Nanobody design against a putative phage tail assembly chaperone

The target is a putative phage tail assembly chaperone from Victivallis, or possibly one domain of it.

Target sequence: MDNHKEITLIAGDKELKFNVGISEYNRYLDEMTMTDKVVPAENFLRRTLADKAQKPLLDELCNAGLTLELAGSVIQEFRPQVTITVKK

Starting nanobody, 113 residues: QVQLVESGGGLVQPGRSLRLSCAASGYIFSASLLAWYRQAPGKQRELVASIFIPDKTDYADSVKGRFTISRDNGKNTVYLQMNSLKPEDTAVYYCNVNNRDYWGQGTQVTVSS

The two are predicted to dock like this:
């Protein structure tokens, strides 16, 4: 399914919104390598940023060293949250 | 600020196995990039393995097929299973969260006959 989920992060007193689907998620995972973690995360955040006017804010946060934390938070909220449990 | 406590090291013979553990107090452990580094005397710290999510792991060529990184998000713990240990694996092993320049004391692994 190519449905997108809107994910809002709070960074300090600022909000950032990301629109993430399975294709963006899979692309991010595919781009990560042993030596290349930060650039794929930055690209993922830029590709999924819901409001282009927030690019300067996103760039500011990434330049402050928060790229992996932001990407990780978005991915955690995006991951399919279908919990399969066995009722007892 | 983040506390990292590595354990599980020891002195072992070549060909044996060890399992390292790293406990981290963290806010979003499941969303973090977790890694193991090692540092031999007189050498720079080198990346050994990393895990972002359960099916996205990376390994240094020197350890591929022998070492396995894993995580237990319920315990805020990352593991390194080290099989077929060699003398060249001798080092202090450190865990790391999100490539931050913050390190614990590490755990010594010595592989010697």
């Amino acid at each position: 399914m190519d449905n997108h989920k809107e994910i809002t992060l709070i960074a300090g007193d600022k909000e950032l919104k990301f629109n993430v689907g399975i294709s963006e998620y899979n692309r991010y995972l595919d781009e990560m390598t042993m030596t290349d973690k930060v650039v794929p995360a930055e690209n993922f955040l830029r590709r999924t940023l819901a409001d282009k006017a927030q690019k300067p804010l996103l760039d500011e946060l990434c330049n402050a060293g928060l790229t992996l934390e932001l990407a990780g938070s978005v991915i955690q909220e995006f991951r399919p949250q279908v919990t399969i449990t066995v009722k007892k | 600020q983040v506390q990292l406590v590595e354990s599980g090291g020891g002195l072992v013979q070549p060909g044996r196995s060890l399992r390292l553990s790293c406990a981290a107090s963290g806010y979003i452990f499941s969303a973090s990039l977790l890694a193991w580094y090692r540092q031999a005397p007189g050498k720079q710290r080198e990346l050994v393995a990393s895990i972002f999510i359960p099916d996205k792991t990376d390994y240094a060529d020197s350890v591929k097929g022998r070492f396995t990184i894993s995580r237990d998000n319920g315990k805020n713990t990352v593991y390194l299973q080290m099989n077929s240990l060699k003398p060249e694996d001798t080092a202090v092993y450190y865990c790391n969260v999100n490539n931050r320049d913050y390190w614990g004391q590490g755990t010594q692994v010595t592989v010697s006959s």

The target site is mostly helical, drawing on Tyr25 to Val38 and Gly65 to Arg79. Numbering runs sequentially along each chain, not by an antibody scheme. All structures and binding effects here are computed, and none is measured.

The first candidate changes CDR1 isoleucine 28 to asparagine. The starting design has no reliable pose, so the isoleucine's contacts are unknown. The variant shows a predicted gain in affinity and becomes the incumbent. Asn28 hydrogen bonds to target Gln76, an amide pairing that may help settle the loop.

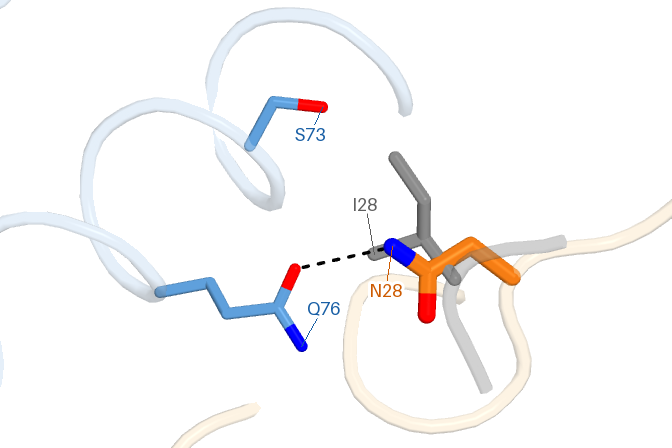
Isoleucine 28 to asparagine beside target Ser73 and Gln76, with the old side chain gray, the new orange and target residues blue. Throughout, dashed lines are the polar contacts of just the one model drawn; the text goes by what most predictions agree on, which may be fewer bonds.

Next, CDR3 asparagine 99, which rests against target Leu68, goes to leucine. This form is predicted to perform better than the incumbent and is kept. Leu99 touches target Lys37 as well as Leu68, probably suiting their nonpolar carbons. Binder Lys56 gains a hydrogen bond to the target's Met32 backbone, while binder Phe52 leaves Leu68.

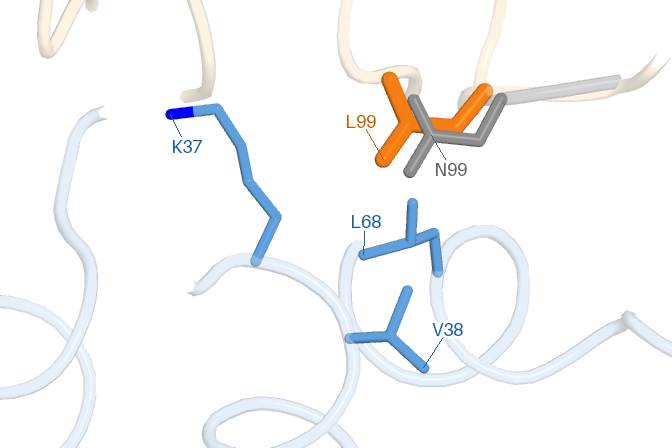
Asparagine 99 to leucine, with target Lys37, Val38 and Leu68.

Serine 30 to tryptophan in CDR1 comes with serine 50 to valine in CDR2. The serines hydrogen bond to target Gln76 and Lys37, respectively. The predicted consequence is greatly weakened binding. No dependable pose remains, and either the added bulk or the lost hydroxyls could be responsible.

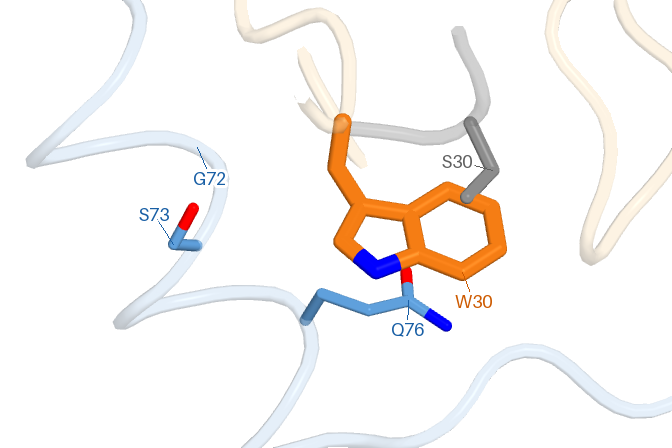
Serine 30 to tryptophan, with target Gly72, Ser73 and Gln76.

Aspartate 58 to methionine alters a CDR2 residue that contacts target Thr33 and Met34 and forms a salt bridge with Lys37. The modelled interaction loses strength against the incumbent. Methionine lies along target Met32, Thr33 and Met34, which apparently cannot replace the charge pair. Binder Phe52 also trades target Gly72 for Leu29, and binder Ile53 loses target Gln76.

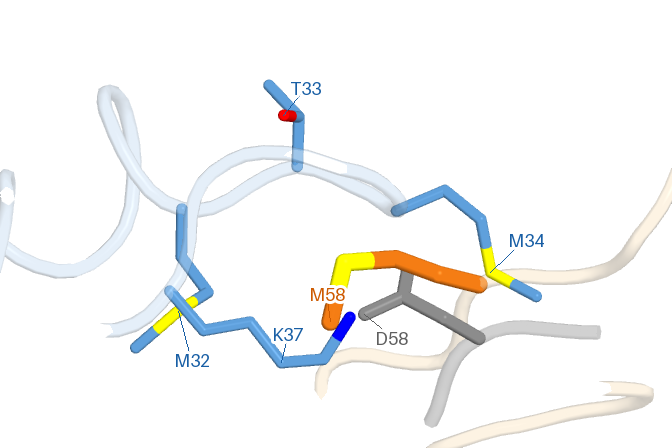
Aspartate 58 to methionine, with target Met32, Thr33, Met34 and Lys37.

CDR3 asparagine 98, lying against target Leu68 and Glu69, goes to lysine. Grafting this onto the incumbent greatly loosens its predicted grip. The pose becomes uncertain, suggesting that lysine is too long here despite the nearby negative charge.

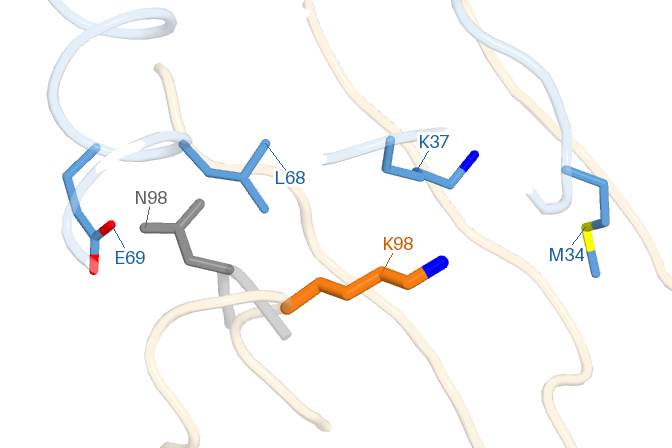
Asparagine 98 to lysine, laid onto the earlier design's pose, with target Met34, Lys37, Leu68 and Glu69.

Proline 54 to glutamine replaces a CDR2 residue touching target Tyr25, Leu29 and Arg79. The variant shows a large loss in computed affinity. It has no reliable placement, perhaps because a long polar chain fits this partly hydrophobic patch poorly.

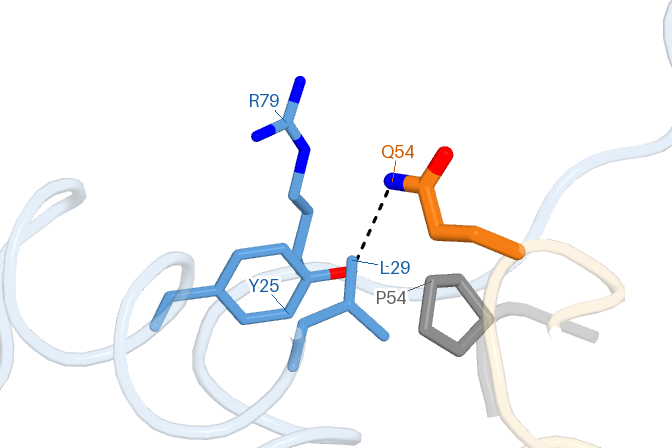
Proline 54 to glutamine, with target Tyr25, Leu29 and Arg79.

Another candidate pairs proline 54 to valine, at that same patch, with arginine 100 to lysine in CDR3, where arginine forms a salt bridge with target Glu69. This form is predicted to outperform the incumbent, and both edits carry forward. Val54 touches only Leu29 on the target, and binder Phe52 moves from target Gly72 to Leu29. Lys100 keeps the bridge and adds a hydrogen bond to the target's Gly65 backbone. That bond or valine's compact nonpolar shape may help, but the credit cannot be divided.

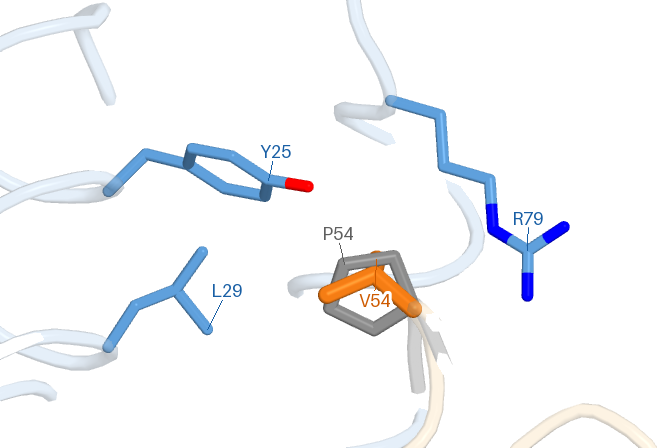
Proline 54 to valine, with target Tyr25, Leu29 and Arg79.

Asparagine 28 to isoleucine restores the starting residue where asparagine now only grazes target Ser73 and Gln76. Much weaker binding is the predicted result. Isoleucine finds no lasting contact, and binder Lys56 loses its bond to target Met32. Such light local contacts do not explain the size of the loss, which may reflect loop shape.

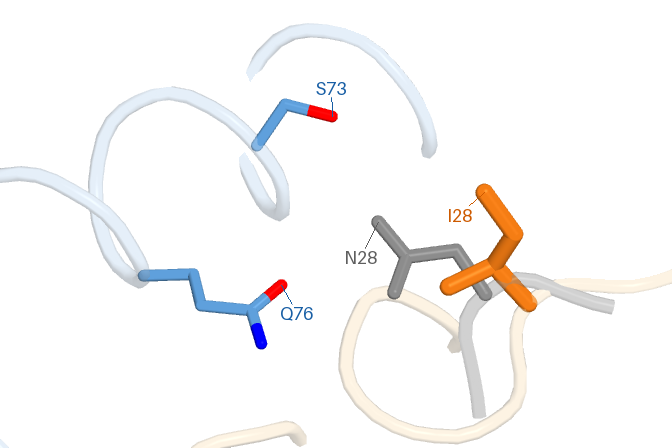
Asparagine 28 to isoleucine, with target Ser73 and Gln76.

Alanine 31 to tryptophan in CDR1 accompanies tyrosine 59 to proline in CDR2. The alanine sits against target Gln76, and the tyrosine just brushes target Met34. The modelled interaction is far weaker than the incumbent's. No clear pose emerges; tryptophan may crowd the interface, or proline may distort the binder's backbone.

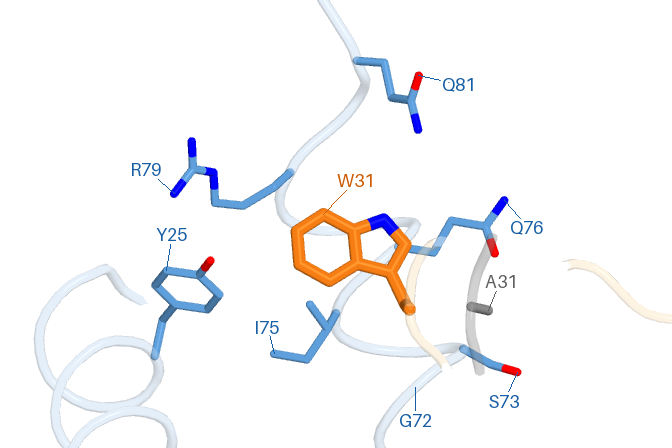
Alanine 31 to tryptophan, with target residues including Gly72, Ile75, Gln76 and Arg79.

Lysine 56 to isoleucine is combined with leucine 99 to aspartate. The CDR2 lysine bonds to the target's Met32 backbone, and the leucine contacts target Lys37 and Leu68. Together the edits sharply loosen the predicted grip, leaving no trustworthy pose. Losing a hydrogen bond donor and placing a charge beside Leu68 are both plausible causes.

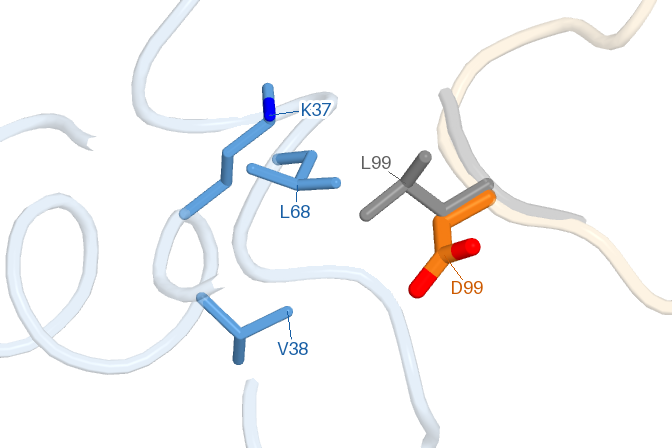
Leucine 99 to aspartate, with target Lys37, Val38 and Leu68.

Alanine 31 to phenylalanine is a single edit at the contact with target Gln76. The variant shows a large predicted loss in affinity. With no settled pose, the likely explanation is too little room for a ring against the target helix.

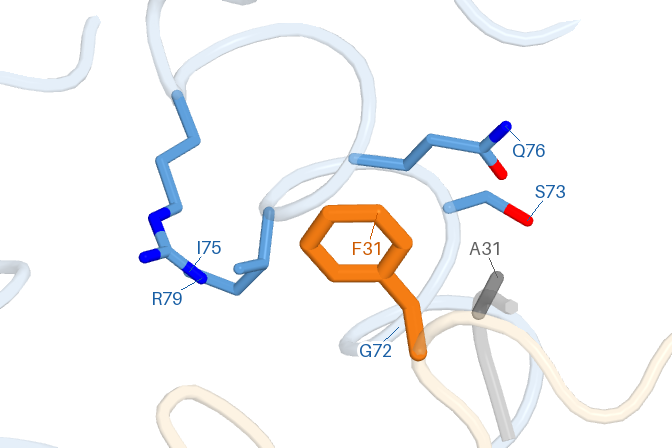
Alanine 31 to phenylalanine, with target Gly72, Ser73, Ile75, Gln76 and Arg79.

Alanine 31 to leucine puts an aliphatic chain at the same contact. This form is predicted to perform far worse than the incumbent. Its placement is also unresolved, which points to size rather than aromatic character as the problem.

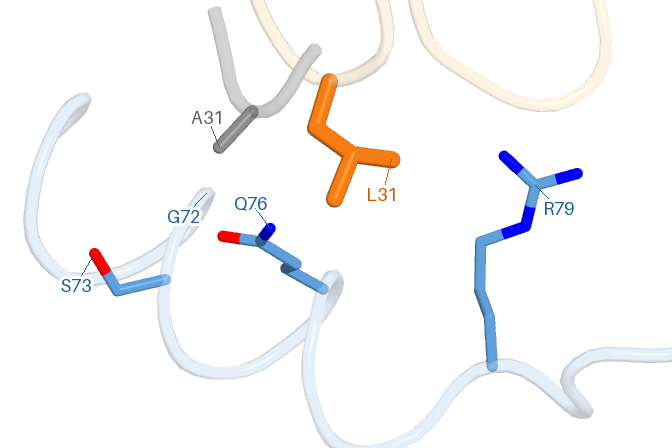
Alanine 31 to leucine, with target Gly72, Ser73, Gln76 and Arg79.

Serine 30, hydrogen bonded to target Gln76, goes to lysine. The computed consequence is roughly preserved binding, and the incumbent stays. Lysine leans on Gln76 without the bond, so packing can apparently stand in for it.

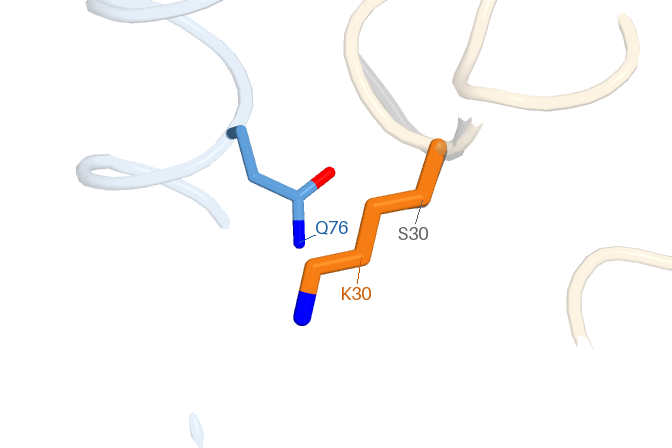
Serine 30 to lysine, with target Gln76.

Asparagine 28 to arginine revisits the light contact with target Ser73 and Gln76. The predicted interaction loses strength against the incumbent. Arginine holds no steady contact, and polarity alone seems insufficient to reproduce asparagine's effect.

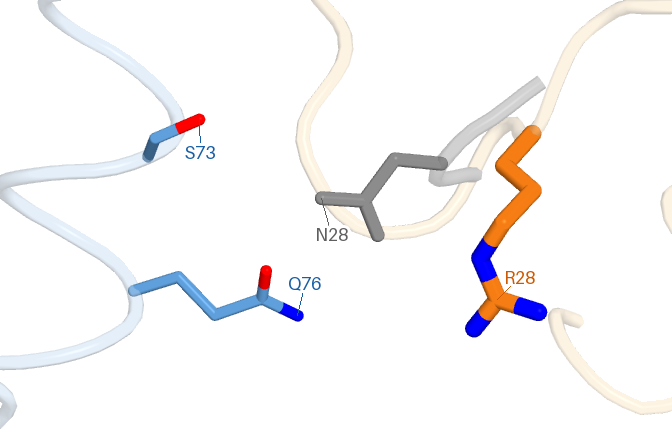
Asparagine 28 to arginine, with target Ser73 and Gln76.

Aspartate 58 to phenylalanine comes with leucine 99 to tryptophan. On the target, the aspartate meets Thr33 and Met34 and pairs with Lys37, while the leucine meets Lys37 and Leu68. Adding both edits greatly loosens the modelled grip. No convincing pose survives, possibly because the salt bridge is gone or the rings crowd Lys37.

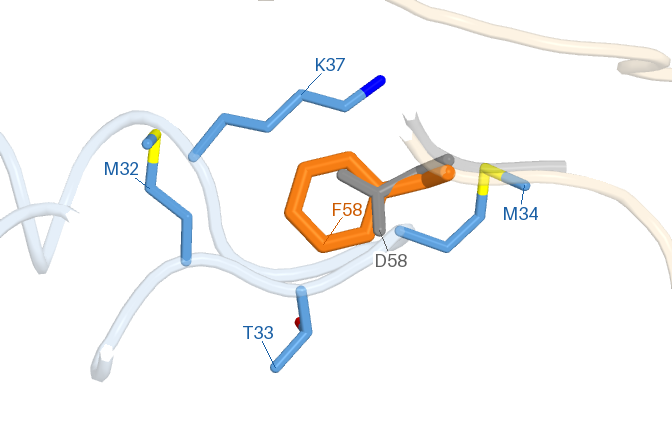
Aspartate 58 to phenylalanine, with target Met32, Thr33, Met34 and Lys37.

Isoleucine 53 to valine shortens a CDR2 side chain resting on target Gly72 and Ile75. The variant shows a predicted gain in affinity and becomes the incumbent. Val53 keeps both contacts and adds target Gln76, perhaps because the smaller residue seats more closely against the helix.

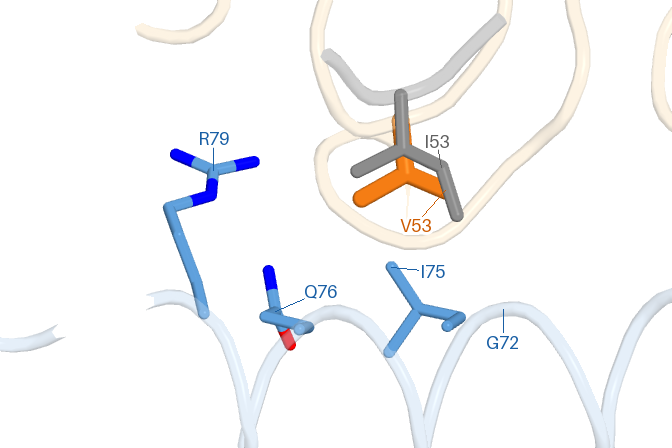
Isoleucine 53 to valine, with target Gly72, Ile75, Gln76 and Arg79.

The best design overall carries Asn28, Val53, Val54, Leu99 and Lys100. It has a confidently modelled interface and is predicted to bind far better than the start.

Final sequence: QVQLVESGGGLVQPGRSLRLSCAASGYNFSASLLAWYRQAPGKQRELVASIFVVDKTDYADSVKGRFTISRDNGKNTVYLQMNSLKPEDTAVYYCNVNLKDYWGQGTQVTVSS

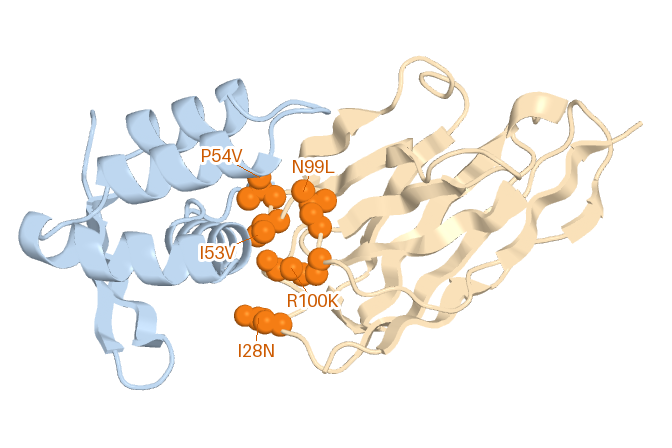
The final complex, with the target pale blue, the binder pale orange and side chains that differ from the start as orange spheres.

The predictions favor compact nonpolar side chains against the target's helices. Binder Val53 covers target Gly72, Ile75 and Gln76, and binder Val54 reaches target Tyr25, Leu29 and Arg79 in the final model. Binder Leu99 spans target Lys37 and Leu68. Three unedited binder residues add packing: Phe52 on target Tyr28, Leu29, Met32 and Ile75, Leu33 on target Lys37, and Leu47 on target Met34.

The favored design also supplies polar partners: binder Asp58 and Ser50 for target Lys37, Lys100 for target Glu69 and the Gly65 backbone, and Lys56 for the target's Met32 backbone. Of these, only Asp58 is tested alone. Elsewhere on the binder, the predictions favor a small residue at 31 and asparagine at 28 and 98, while 30 accepts serine or lysine. They argue against bulk at 31, isoleucine or arginine at 28, glutamine at 54, lysine at 98, and exchanging the acid at 58 for a hydrophobic side chain.